Researcher: The target is a Xanthomonadaceae protein with an EF-Tu/EF1A C-terminal domain: MNPDVAIEVRFKTPDEGGRTKSIKAQTYSCPMLIDEEGYDCRLLLKGDEILLGERYVIDVKFMNADLVLPKLFVDKAISLWEGKIIATGRILRIYS

The starting binder is a nanobody: QVQLQESGGGLVQPGGSLRLSCAASGSISSILAMGWYRQPPGKQREWVATIFRDGSTFYADSVKGRFAISRDNAKNTVYLQMNDLKPEDTAVYYCNADDLSRGSWGQGTQVTVSS

Predicted starting complex, target first:
Amino acid sequence: MNPDVAIEVRFKTPDEGGRTKSIKAQTYSCPMLIDEEGYDCRLLLKGDEILLGERYVIDVKFMNADLVLPKLFVDKAISLWEGKIIATGRILRIYS
Amino acid sequence: QVQLQESGGGLVQPGGSLRLSCAASGSISSILAMGWYRQPPGKQREWVATIFRDGSTFYADSVKGRFAISRDNAKNTVYLQMNDLKPEDTAVYYCNADDLSRGSWGQGTQVTVSS
């Protein structure tokens, strides 16, 4: 699977209003908040457990990469969304 | 470290308005986003609004159209303008600043909407 970007990100803890459980999966799908829009993306976790409150570098694939990539630049602040903000981070690398 | 100081809470009648302020100090250059959360009585803290470094904003559905988040970069202060307030907006409102190491939180300011 060919990622579009890498992000550096921290998931909010339950006390911070984030998720209540860690994520352990091959992939995780959610919108990324960019500017004033949410864009569907897939986090490529490779079966690793993502602990809440910890910092991670995660490869990301966008469903509509052609619409999203022109809006991105290294160090741009972004968030992940599940009806609320669950993580905040920045674009670390753009592949291509 | 980032320090956050909220102000502007109070008692207001339904349909009224309040403006909350959150002044940030300390290691503010690392902040990626600032925002407001609220904790209604007996409930978990819930997200209200966020402003990113680039100035883009996002709102919870329950406040969209009534609340506006803004920032004054010269004062390192984020504001939450709350209009058309309803009893369900009653909560302690917390300012939040996120970086990659931790979330920073203010002490909270009480907003009570009651006739």

How does it sit?

Modeller: All structures and binding changes here are model predictions, not observations. Numbering is sequential along each chain, not by an antibody scheme. The binder's CDR1 rests on target Ala77, Thr88 and Gly89, and CDR2 lies against target Leu33 and Asp75 to Ser79. CDR3 reaches target Glu8, Lys12, Glu16 and Arg55, while framework Trp47 covers target Trp81, Lys84 and Ile85.

Researcher: Binder Leu100, in CDR3, packs against target Glu8, Val9, Arg55 and Arg90. Leu100→Tyr would impair recognition. True?

Modeller: True, predicted recognition is greatly impaired. No reliable binding arrangement emerges, perhaps because the ring is too bulky.

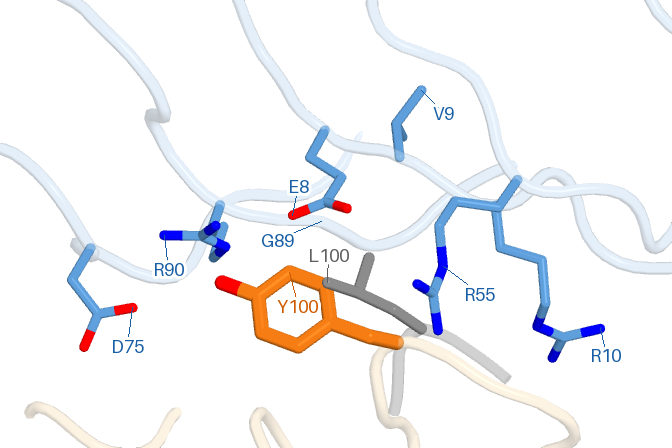
Leu100→Tyr overlaid on the earlier pose near target Glu8, Val9, Arg55 and Arg90, with the old side chain gray, the new orange and the target blue. Each close-up shows one of several predicted models, with close polar atoms joined by dashes; the text goes by what most predictions agree on, which may be fewer bonds.

Researcher: Phe52, in CDR2, lies on target Leu33, Ala77, Ile78 and Ser79. How does Phe52→Gln change affinity?

Modeller: It is predicted to raise it, and this variant becomes the reference. Glutamine keeps the Ile78 contact and hydrogen-bonds to Ser79's side chain and backbone. Its amide probably satisfies polar groups that a phenyl ring can only cover.

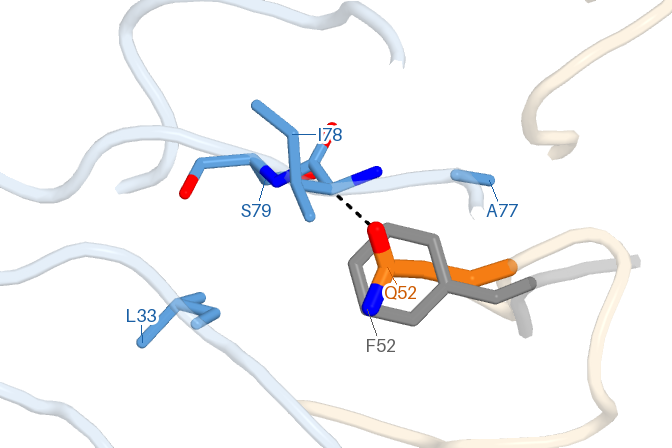
Phe52→Gln beside target Leu33, Ala77, Ile78 and Ser79.

Researcher: CDR3's Asp98 forms salt bridges with target Arg10 and Lys12 and a hydrogen bond with Thr88, though it lies near acidic Glu16. Does Asp98→His bind better?

Modeller: No, far worse in the prediction, with no dependable pose. A mostly neutral histidine presumably cannot replace the charge pairing.

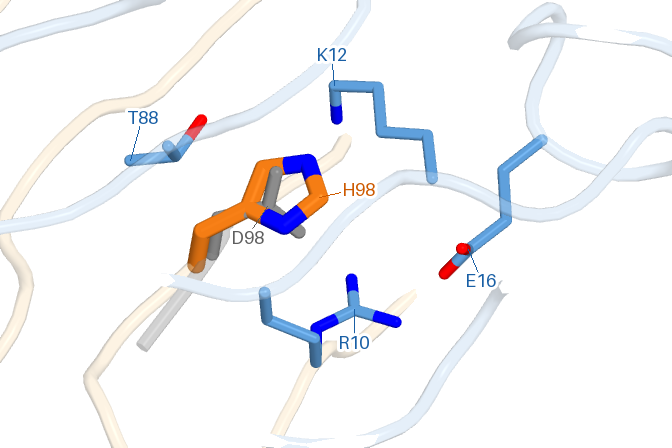
Asp98→His overlaid on the earlier pose near target Arg10, Lys12, Glu16 and Thr88.

Researcher: Ser56, in CDR2, rests against target Glu36. Is Ser56→Ala predicted to bind more strongly?

Modeller: No, it appears comparable, so serine stays. Alanine leans on target Asp35 instead, and binder Gln52 swaps its backbone partner from target Ser79 to Leu33. The hydroxyl seems dispensable.

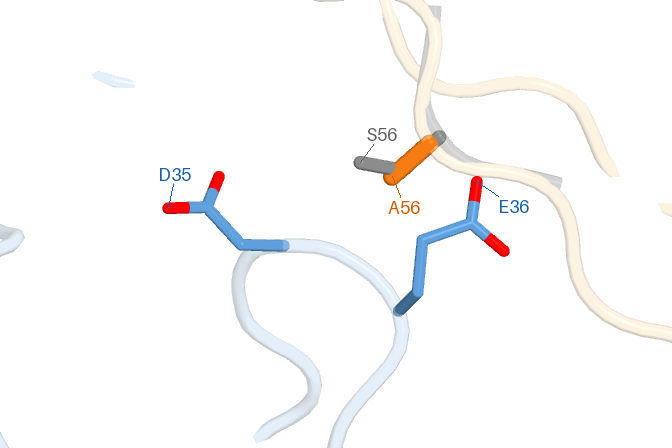
Ser56→Ala beside target Asp35 and Glu36.

Researcher: CDR3's Arg102 only grazes target Arg10. In deciding what to keep, should we expect Arg102→Asp to bind worse than the reference?

Modeller: Yes, far worse, with no convincing complex predicted. That faint contact doesn't explain it; an acid might even have seemed to suit Arg10.

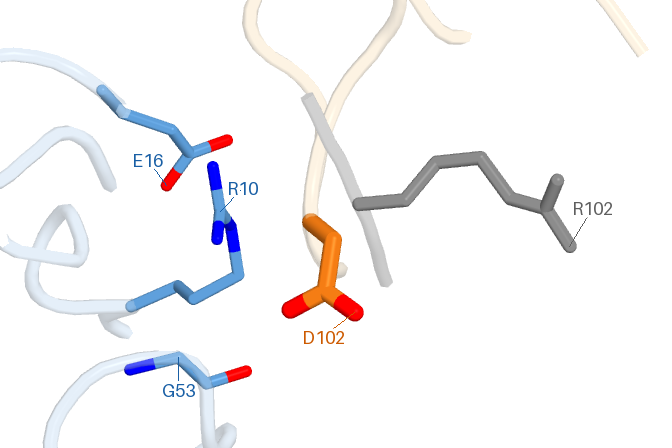
Arg102→Asp overlaid on the earlier pose near target Arg10, Glu16 and Gly53.

Researcher: Thr50, in CDR2, packs against target Ile85. Is Thr50→Arg a stronger or weaker binder than the reference?

Modeller: Much weaker, by prediction, and it finds no reliable placement. A long, charged side chain probably fits poorly against this hydrophobic spot.

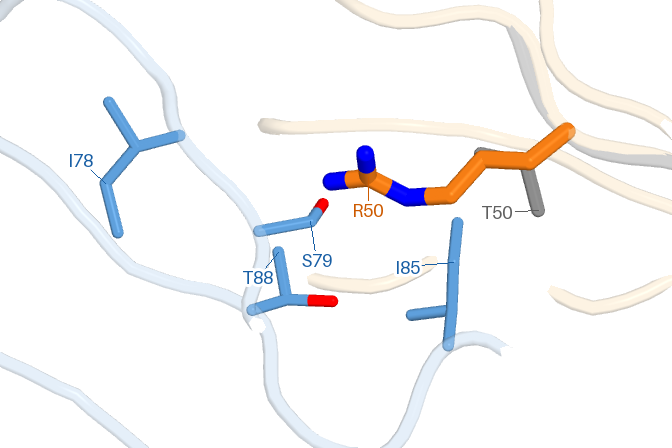
Thr50→Arg overlaid on the earlier pose near target Ile78, Ser79, Ile85 and Thr88.

Researcher: Binder Leu100 still sits on target Glu8, Val9, Arg55 and Arg90. Leu100→Glu would impair recognition. True?

Modeller: True, the model predicts severe impairment and no trustworthy pose. Despite the nearby arginines, glutamate may lose nonpolar packing and be repelled by Glu8.

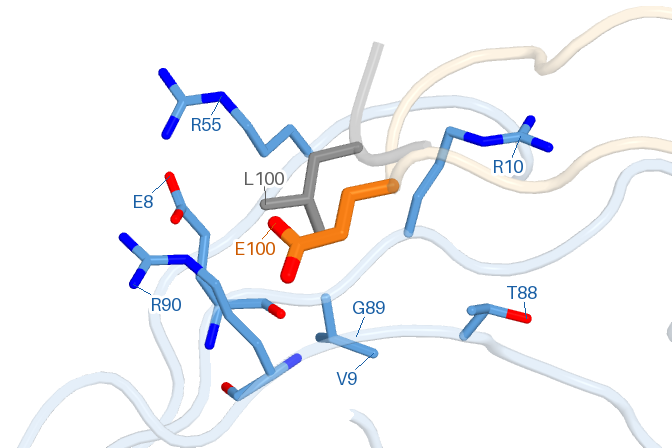
Leu100→Glu overlaid on the earlier pose near target Glu8, Val9, Arg55 and Arg90.

Researcher: CDR2's Asp54 pairs with target Lys76 but lies close to acidic Asp35. What does Asp54→Thr do to affinity?

Modeller: It lowers predicted affinity. Threonine touches Lys76 without a salt bridge, and binder Gln52 loses its hold on target Ile78 and the Ser79 backbone. These losses apparently outweigh any relief from repulsion.

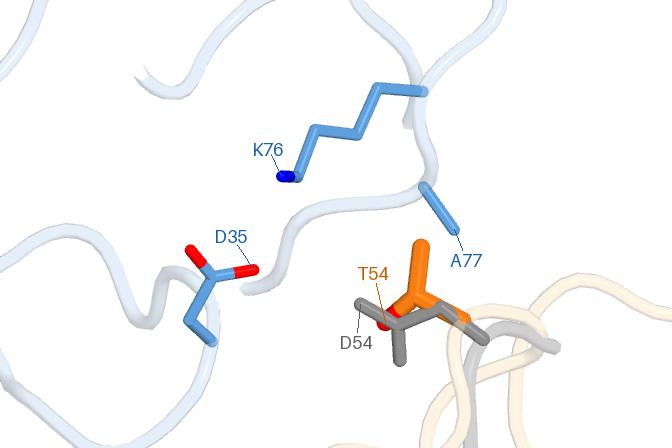
Asp54→Thr beside target Asp35, Lys76 and Ala77.

Researcher: Does Leu100→Phe, at the same patch of target Glu8, Val9, Arg55 and Arg90, improve binding?

Modeller: No, computed binding is far worse. The ring keeps Glu8 and Arg55 but loses Val9 and Arg90. Hydrophobicity alone seems insufficient; leucine's branched shape probably matters.

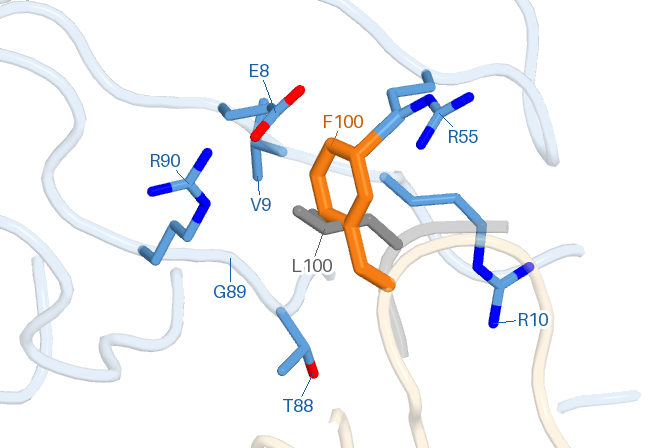
Leu100→Phe beside target Glu8, Val9, Arg55 and Arg90.

Researcher: Binder Ser56 contacts target Glu36. Is Ser56→Thr predicted to bind more strongly?

Modeller: No, it appears weaker. Threonine touches both Asp35 and Glu36 of the target, but binder Thr57 loses its backbone hydrogen bond to Glu36. The extra methyl may nudge the loop out of position.

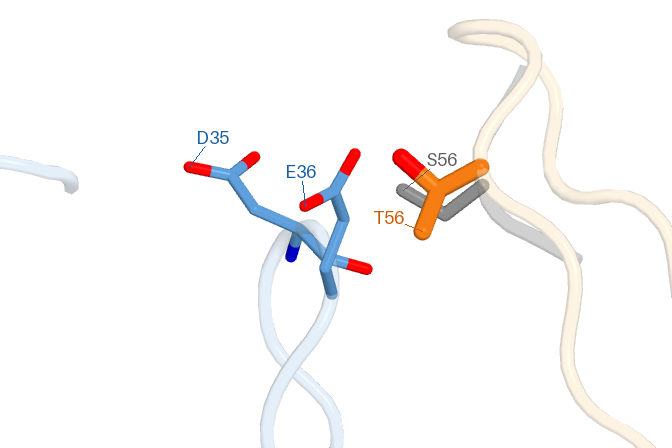
Ser56→Thr beside target Asp35 and Glu36.

Researcher: CDR2's Arg53 makes a salt bridge with target Asp75 and hydrogen-bonds to its backbone. Should Arg53→His bind worse than the reference?

Modeller: Yes, it is expected to be far worse. Histidine loses both interactions and just brushes target Ala77, probably lacking the reach and charge for Asp75.

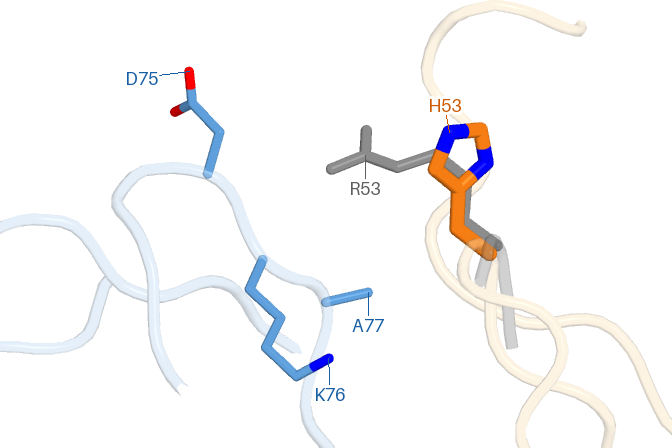
Arg53→His beside target Asp75, Lys76 and Ala77.

Researcher: CDR3's Gly103 makes slight contact with target Arg10 and Glu16. Which describes Gly103→Leu, stronger or weaker?

Modeller: Much weaker, the model says. Leucine packs on Glu16 and bonds to it through the backbone, but binder Asn96 and Tyr37 lose their contacts with target Lys12. The added bulk may disturb that network.

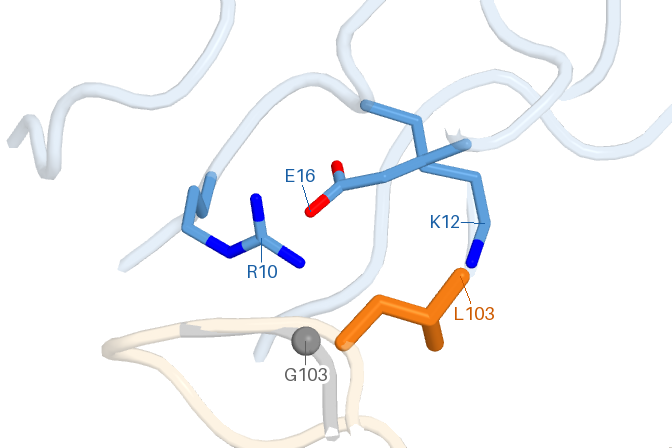
Gly103→Leu beside target Arg10, Lys12 and Glu16.

Researcher: Binder Ala33, in CDR1, scarcely reaches target Thr88. Ala33→Thr would impair recognition. True?

Modeller: Not true; predicted recognition stays steady, and alanine is retained. Threonine only skims target Ser79 and Thr88, so it seems to fit without adding anything useful.

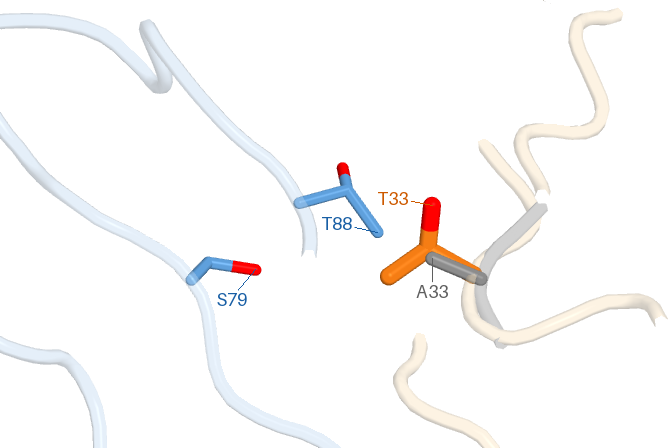
Ala33→Thr beside target Ser79 and Thr88.

Researcher: Binder Asp98 engages target Arg10, Lys12 and Thr88. How does Asp98→Tyr change affinity?

Modeller: Predicted affinity falls sharply, and no credible pose remains. Like histidine, tyrosine puts a ring where a compact acid appears to be needed.

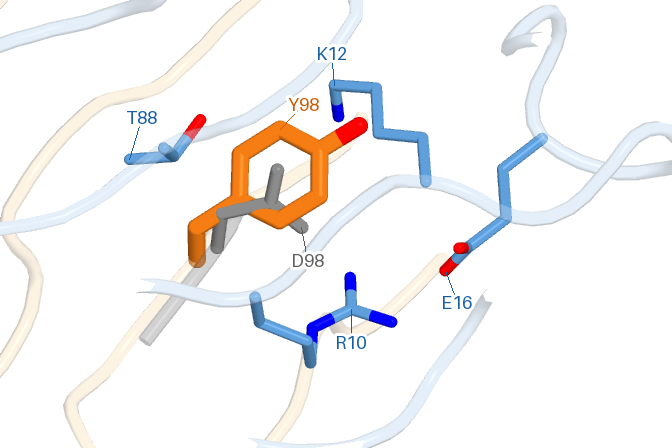
Asp98→Tyr overlaid on the earlier pose near target Arg10, Lys12, Glu16 and Thr88.

Researcher: Does Ser56→Gly, replacing the side chain that rests on target Glu36, give better binding?

Modeller: Yes, far better in the model, and it becomes the reference. Glycine hardly touches target Asp35, but its neighbours shift. Binder Asp54 escapes Asp35's like charge, packs on target Lys76 and hydrogen-bonds to the Ala77 backbone. Binder Gln52 trades target Ile78 and the Ser79 backbone for the Leu33 backbone. With alanine neutral and threonine worse, I infer that CDR2 benefits from glycine's small size and backbone freedom.

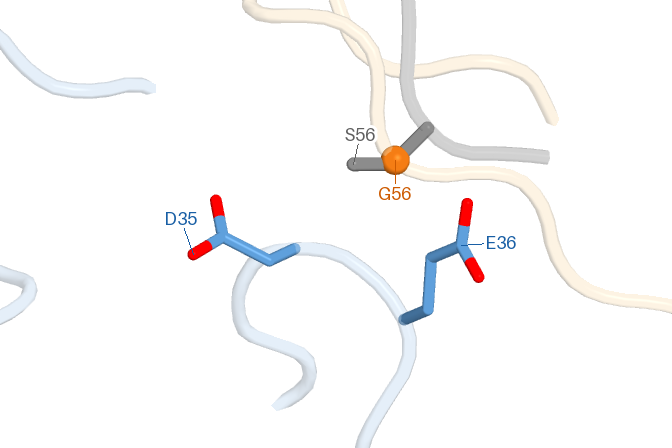
Ser56→Gly beside target Asp35 and Glu36.

Researcher: CDR3's Ser101 lightly touches target Arg10 and Gly53. Is Ser101→Arg predicted to bind more strongly?

Modeller: No, it appears comparable, so serine stays. The arginine merely grazes target Arg10 and probably points mostly into solvent.

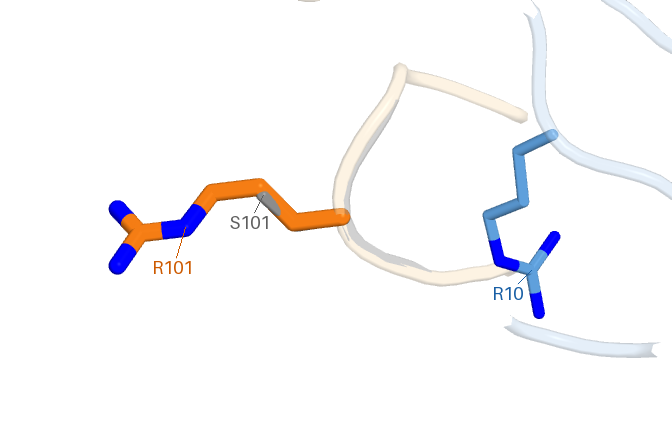
Ser101→Arg beside target Arg10.

Researcher: Binder Leu100 now packs against target Glu8, Val9 and Arg55. Should Leu100→Arg bind worse than the reference?

Modeller: Yes, worse by prediction. It gains a salt bridge with Glu8, but gives up Val9 and Arg55 and presses against the like charge of target Arg90. The ion pair apparently cannot make up for leucine's fit.

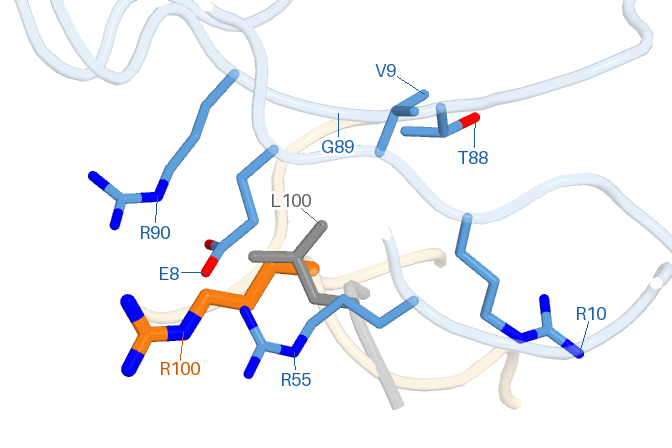
Leu100→Arg beside target Glu8, Val9, Arg55 and Arg90.

Researcher: Binder Ala33 is at the edge of contact with target Thr88. Is Ala33→Leu stronger or weaker than the reference?

Modeller: It is modelled as much weaker. Leucine packs on Thr88, but binder Trp47 loses target Lys84 and Ile85, and binder Thr50 also loses Ile85. Leucine may act as a wedge where the smaller threonine fits.

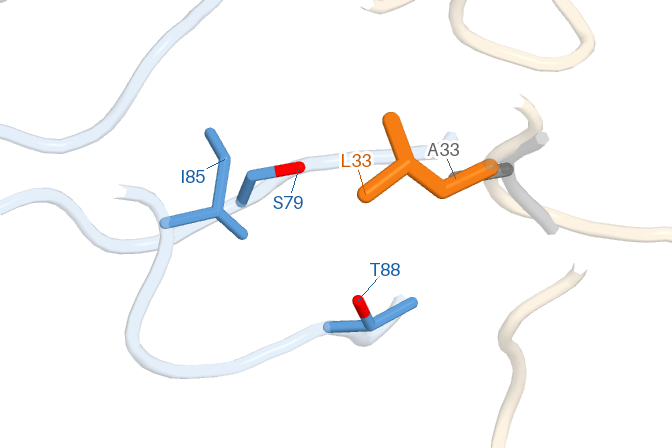
Ala33→Leu beside target Ser79, Ile85 and Thr88.

Researcher: Binder Gly103 now hydrogen-bonds through its backbone to target Glu16. Gly103→Gln would impair recognition. True?

Modeller: True, and the predicted loss is large. Glutamine packs against Glu16 without that bond, and binder Asn96 again loses its bond to target Lys12. Polar and nonpolar replacements both disrupt it, suggesting little room for a side chain.

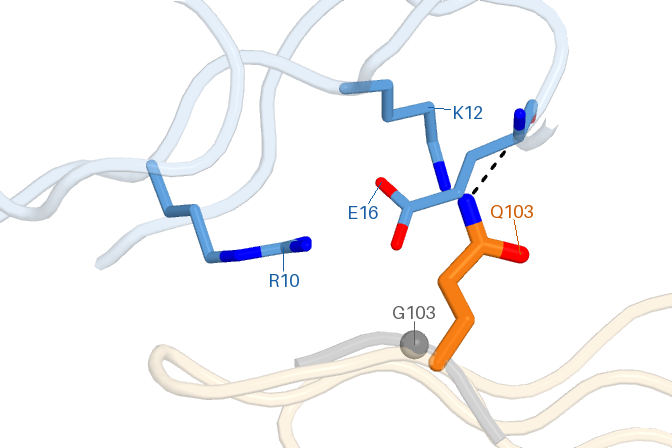
Gly103→Gln beside target Arg10, Lys12 and Glu16.

Researcher: Which design is best overall?

Modeller: The one carrying Phe52→Gln and Ser56→Gly, predicted to bind far better than the start and with a confidently modelled interface: QVQLQESGGGLVQPGGSLRLSCAASGSISSILAMGWYRQPPGKQREWVATIQRDGGTFYADSVKGRFAISRDNAKNTVYLQMNDLKPEDTAVYYCNADDLSRGSWGQGTQVTVSS

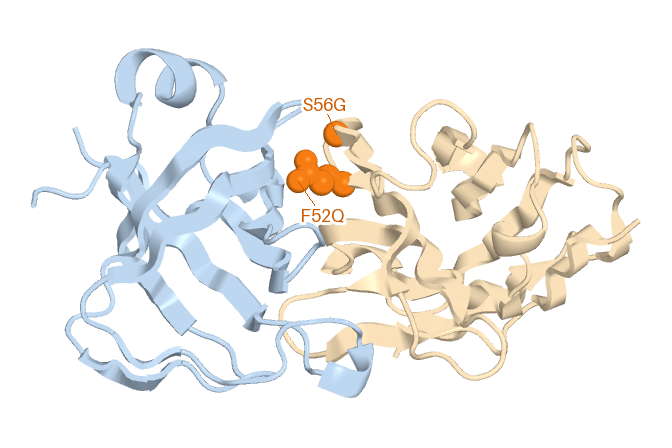
The whole final complex, with the target pale blue, the binder pale orange and the replacements at 52 and 56 as orange spheres.

Researcher: What does this target want from a binder?

Modeller: The predictions favor a long, positive Arg53 for target Asp75, a compact, acidic Asp98 for target Lys12 and Thr88, and a branched, nonpolar Leu100 on target Glu8, Val9 and Arg55. In CDR2 they favor Gln52's amide bonding to target Leu33 and Ser79, Asp54 beside target Lys76, and glycine at 56. Binder Trp47 and Thr50 cover target Ile85. Binder Leu32 and Phe58 add packing, though no step varies them.

The predictions disfavor rings at binder positions 98 and 100, charge at 100, bulk at 33, 50 and 103, threonine at 54 or 56, and aspartate in place of Arg102. Position 101 tolerates arginine without benefit. A new contact is worth judging by what it costs its neighbours: here the largest predicted gain comes from removing a side chain.